# Side-Chain Chemistry at an Antibody Interface with TadE

The site considered here on the bacterial pilus assembly protein TadE mixes hydrophobic side chains with charges, serines and exposed backbone. A binder must cover the nonpolar surface while compensating the polar groups for the water it displaces.

Target sequence: MNGLVAVAFLGFLGRLHAAGVQVANTSQSAARAASLTASSSDALVAARDAVESSTLMPRCSGTPVTEMDWQPSSTGSWQGGSVTVTVRCTVDNQSLSGVWTPGSRTISASDTQPIDRYKR

Starting antibody Fv: VH: QVQLVESGPALVKPTQTLTLTCSFSGFSLSDRGVGVSWIRQPPGKALEWLALIYWNDDETYSSSLKTRLTISKDTSKSQVVLTMTNMDPVDTATYYCARDLDFGYFFLIAFDLWGRGTLVTVSS VL: QPVLTQPPSASGTPGQRVTISCSGSSSKTKFSLVSWYQQVPGTAPKLLIYGNDGRPSGVPDRFSGSKSATSASLAISGLQSEDEADYYCAAAVSSDNIEGVFGGGTKLTVL

Every structure and binding outcome described here is computed rather than measured. Binder residues carry H: (heavy) or L: (light) and are numbered sequentially along each chain; target residues have no prefix. Each trial makes one or more swaps in the best design so far, called the parent.

## CDR-H3 and the light chain along the target strand

The first trial, H:F106->L, replaces a ring lying against helix residues L44, A47 and R48 and strand residues T66, E67 and M68. In this model, the swap appears to leave binding no better or worse, and the parent stays. Leucine retains only T66, while L:Y50 gains contact with S41, which may offset the loss.

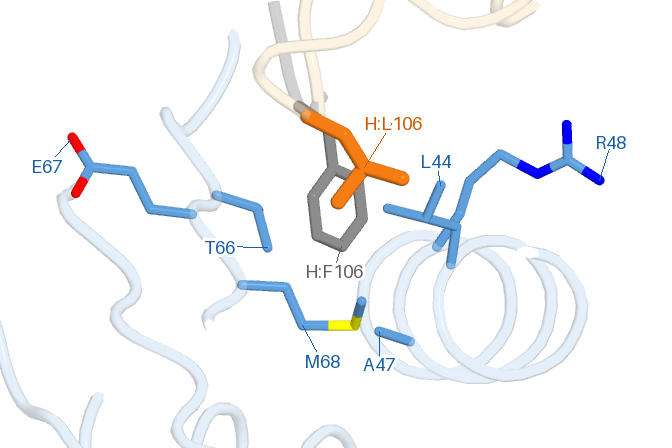
H:F106->L, with the old side chain gray, the new one orange, and target residues including L44, T66 and M68 blue. Dashes in these pictures mark polar contacts in a single prediction; the description keeps to bonds found in a majority of the models.

L:S32->D alters a serine that hydrogen-bonds to the M68 backbone and rests against D69. The predicted effect on binding is strongly unfavorable. No reliable pose emerges, plausibly because the new carboxylate repels D69.

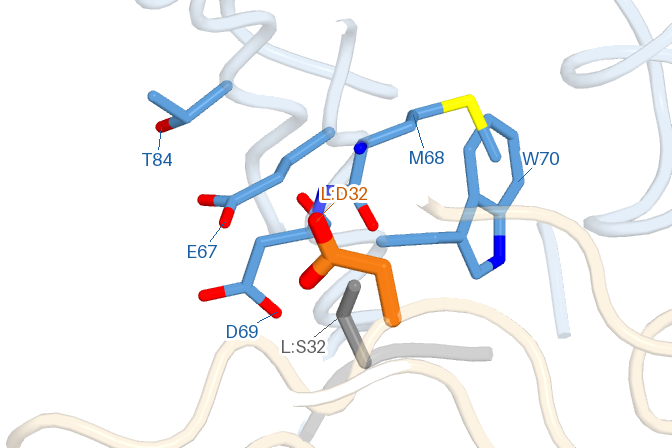
L:S32->D overlaid on the parent's pose, near E67, M68 and D69.

H:Y105->R/L:D53->Y/L:S94->A spans three loops. H:Y105 touches R48, V51, E52, M57, T63 and P64 and bonds through its backbone to T66; L:D53 hydrogen-bonds to S40 and S41; L:S94 grazes E67. The modelled interaction suffers greatly. The variant cannot be placed with confidence, and the swaps' individual effects cannot be separated.

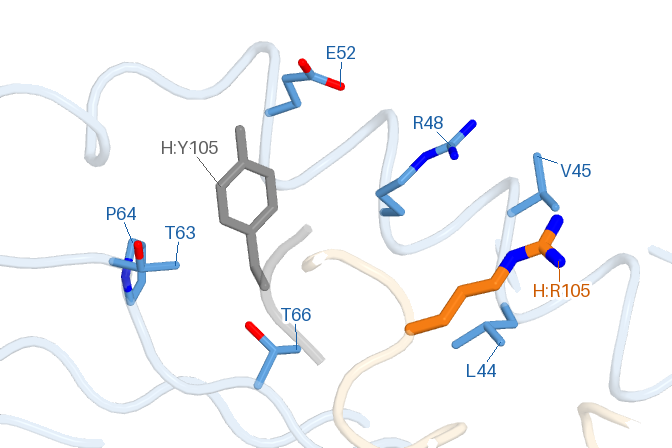
H:Y105->R overlaid on the parent's pose, near R48, E52, T63 and T66.

L:S94->N changes only the serine that grazes E67. In this model, the binder appears better at binding TadE, and the variant becomes the parent. Asparagine hydrogen-bonds to E67, probably because its amide reaches farther than the hydroxyl, although H:Y105 loses a backbone bond to T66.

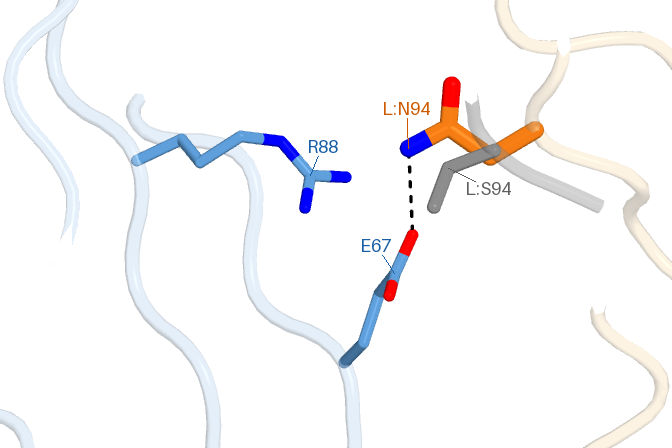
L:S94->N with target residues E67 and R88.

H:F103->P/H:Y105->L/L:K30->R replaces two aromatic residues and a lysine that has no lasting target contact. H:F103 covers L44 and V45, while H:Y105 meets V51, E52, M57, T63, P64 and the T66 backbone. The computed call is unfavorable, and the parent stands. Proline makes no stable contact, nor does L:R30. Leucine touches R48, E52 and T63 and bonds to T66, but leaves V51, M57 and P64. Lost nonpolar packing may outweigh the gains, which include a salt bridge from H:D102 to R48.

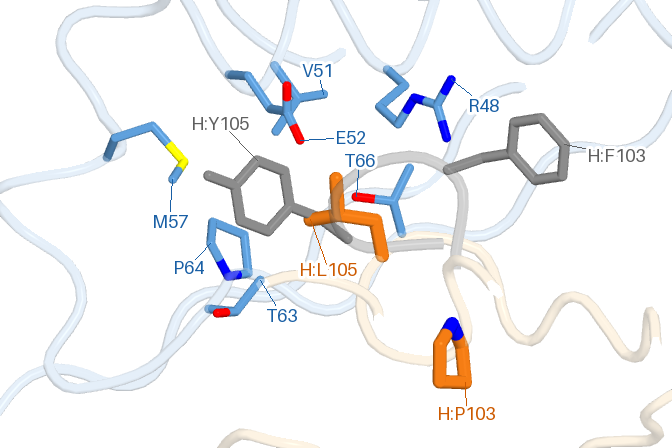
H:F103->P/H:Y105->L with target residues including R48, V51, E52 and M57.

In H:L108->V/L:S32->T/L:S95->T, the leucine touches L44, L:S32 engages M68 and D69, and L:S95 has no persistent partner. The predicted interaction benefits greatly, and all three swaps are carried forward. H:V108 and L:T32 preserve the earlier contacts, and L:T95 remains free. Elsewhere, H:F106 reaches V51 and V85 and H:D58 meets T63, while H:F103 releases V45 and H:Y105 releases E52 and T63. Deeper seating of H:F106 could explain the gain, but no single swap can be credited.

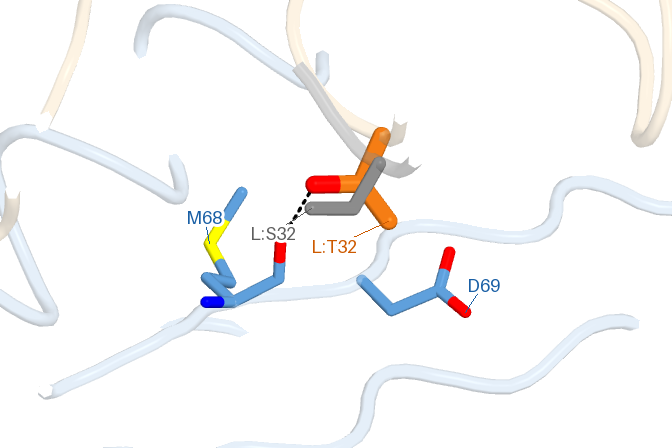
L:S32->T beside target residues M68 and D69.

## The target helix and its serine end

L:G54->T adds a side chain to a glycine whose backbone hydrogen-bonds to S41. In this model, the swap appears to leave binding far worse. Threonine bonds to S40 instead, and the pose shifts, with loss of H:R32 packing against E52, H:D58 packing against T63 and the H:D102 bond to R48. A branched residue may be incompatible with this loop's close approach.

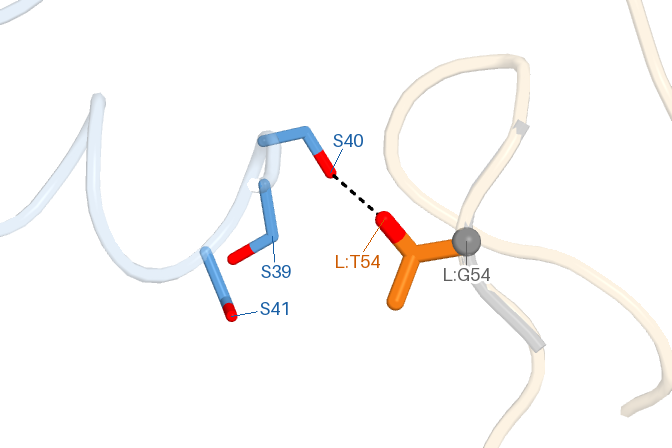
L:G54->T near S39, S40 and S41, with the parent overlaid on the new pose.

H:F106->L is now tried in a parent where the ring touches V51 and V85 as well as its original partners. The predicted effect is strongly unfavorable. Leucine keeps L44, A47, R48 and T66 but loses V51, E67, M68 and V85. Since the same swap is neutral in the starting design, the ring's value seems to depend on how fully it occupies the space between helix and strands.

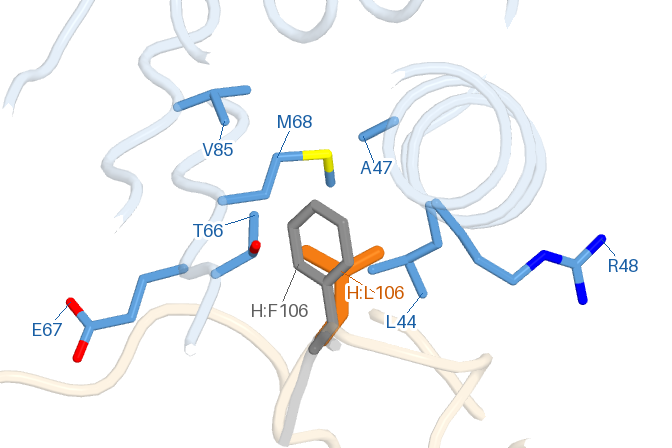
H:F106->L among target residues including L44, A47, M68 and V85.

H:D102->W replaces an aspartate whose backbone hydrogen-bonds to R48. The modelled interaction suffers. That bond survives, but H:D58 no longer rests against T63. Removing a negative charge near R48 or adding bulk could be responsible; the contacts do not settle the cause.

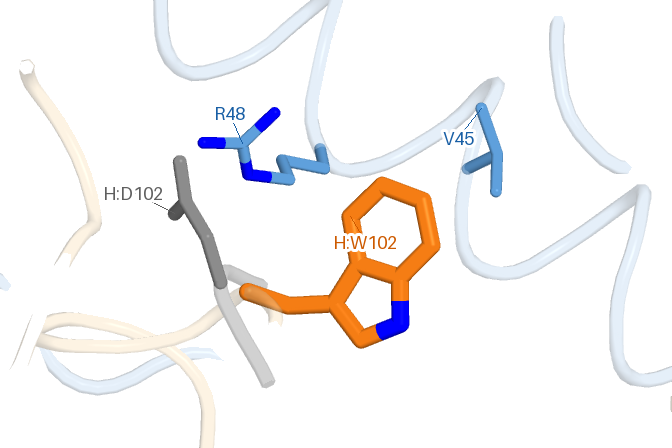
H:D102->W with target residues V45 and R48.

L:L33->I exchanges a leucine lying against L44 for its isomer. In this model, the binder appears worse at binding the target. Isoleucine only brushes S40, L44 and M68, although H:Y105 and H:F106 gain backbone bonds to T66. Branching closer to the backbone probably loosens the fit against L44.

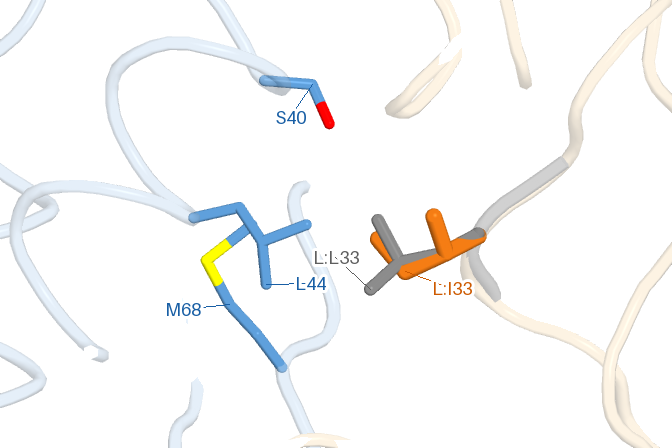
L:L33->I with target residues S40, L44 and M68.

L:G51->M changes a glycine whose backbone hydrogen-bonds to S40 and S41. The computed call is strongly unfavorable. No dependable arrangement is found, suggesting that a backbone held so near the helix leaves no room for methionine.

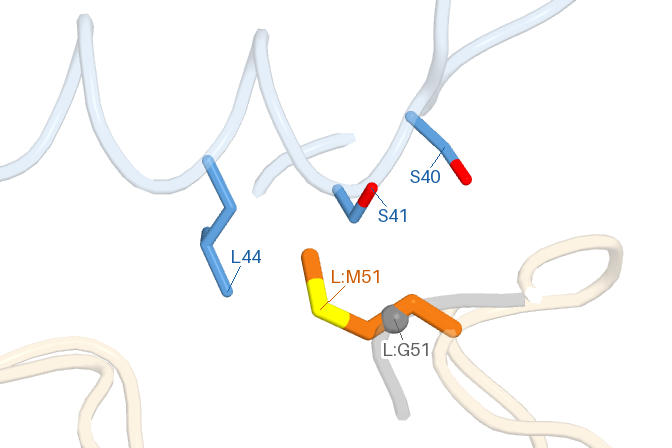
L:G51->M near target residues S40, S41 and L44.

## The heavy-chain rim

H:Y105->D replaces a ring that now lies against V51 and M57. The predicted interaction suffers severely. The complex has no convincing pose, perhaps because a short, charged side chain cannot cover these nonpolar residues and is costly to bury beside them.

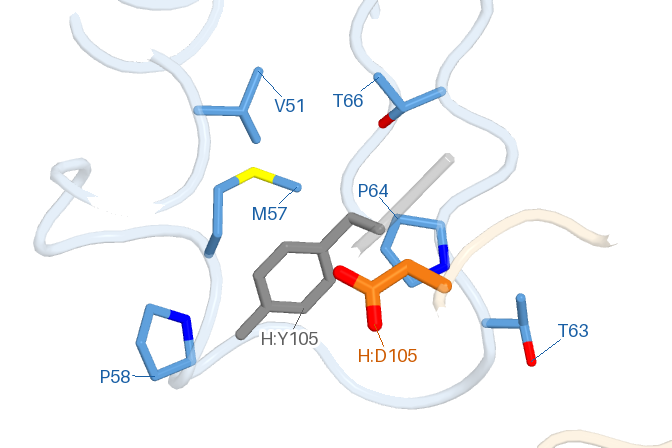
H:Y105->D overlaid on the parent's pose, near V51, M57 and P64.

H:R32->L removes an arginine that lies against E52 and forms a salt bridge with it, while also sitting near the like-charged R48. In this model, binding appears far worse. The variant's placement is uncertain, but the result suggests that pairing with E52 is worth more than relief from repulsion by R48.

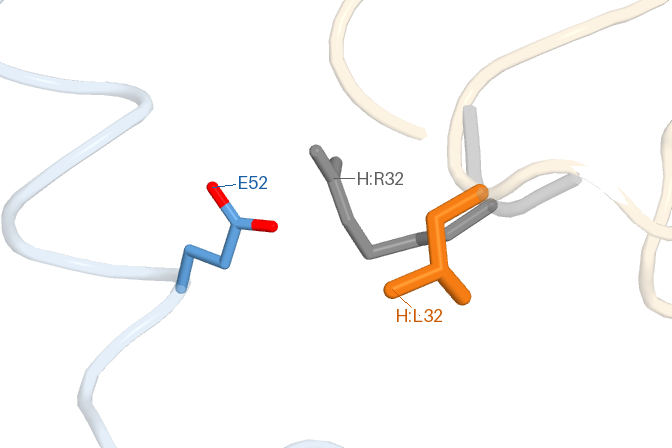
H:R32->L overlaid on the parent's pose, beside E52.

H:F103->V shrinks a side chain that touches L44. The predicted effect is strongly unfavorable, and the parent is retained. Valine still meets L44, but H:D58 loses its packing against T63, H:F106 loses V51, and L:G54 loses its bond to S41. New contacts from H:N56 to T63 and from H:Y105 to R48 and E52 apparently fail to compensate. The ring may therefore help position the wider interface.

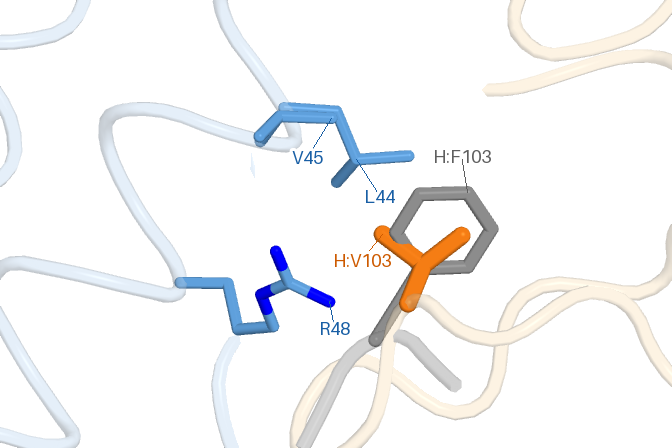
H:F103->V with target residues L44, V45 and R48.

## The interface as a whole

The best design carries H:L108->V/L:S32->T/L:S94->N/L:S95->T. It is predicted to bind far better than the starting Fv, with moderate confidence in the modelled interface.

Final sequence: VH: QVQLVESGPALVKPTQTLTLTCSFSGFSLSDRGVGVSWIRQPPGKALEWLALIYWNDDETYSSSLKTRLTISKDTSKSQVVLTMTNMDPVDTATYYCARDLDFGYFFVIAFDLWGRGTLVTVSS VL: QPVLTQPPSASGTPGQRVTISCSGSSSKTKFTLVSWYQQVPGTAPKLLIYGNDGRPSGVPDRFSGSKSATSASLAISGLQSEDEADYYCAAAVNTDNIEGVFGGGTKLTVL

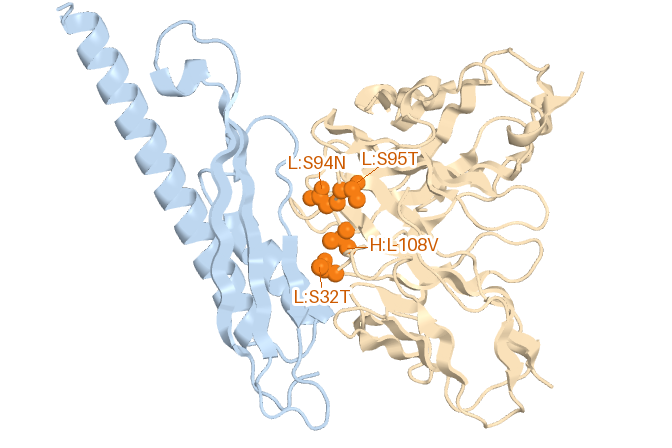
The final complex, with TadE pale blue, the binder pale orange, and side chains that differ from the start as orange spheres.

The predictions favor an aromatic center: phenylalanine at H:106 between the helix and strands, phenylalanine at H:103 against L44, and tyrosine at H:105 over V51 and M57. Leucine suits L:33 better than isoleucine does.

Around that center, they favor polar groups matched to the target: arginine at H:32 for E52, asparagine at L:94 for E67, aspartate over tryptophan at H:102 near R48, and a small hydroxyl residue at L:32 for the M68 backbone. Glycines at L:51 and L:54 appear to let that loop, including L:N52 and L:D53, hydrogen-bond closely to S40 and S41. H:V108, L:T32 and L:T95 are supported only as a set.

The changes to avoid, on these predictions, are negative charge beside D69 or the V51 and M57 patch, loss of the E52 salt bridge, added bulk at the two glycines, and smaller replacements for the central rings.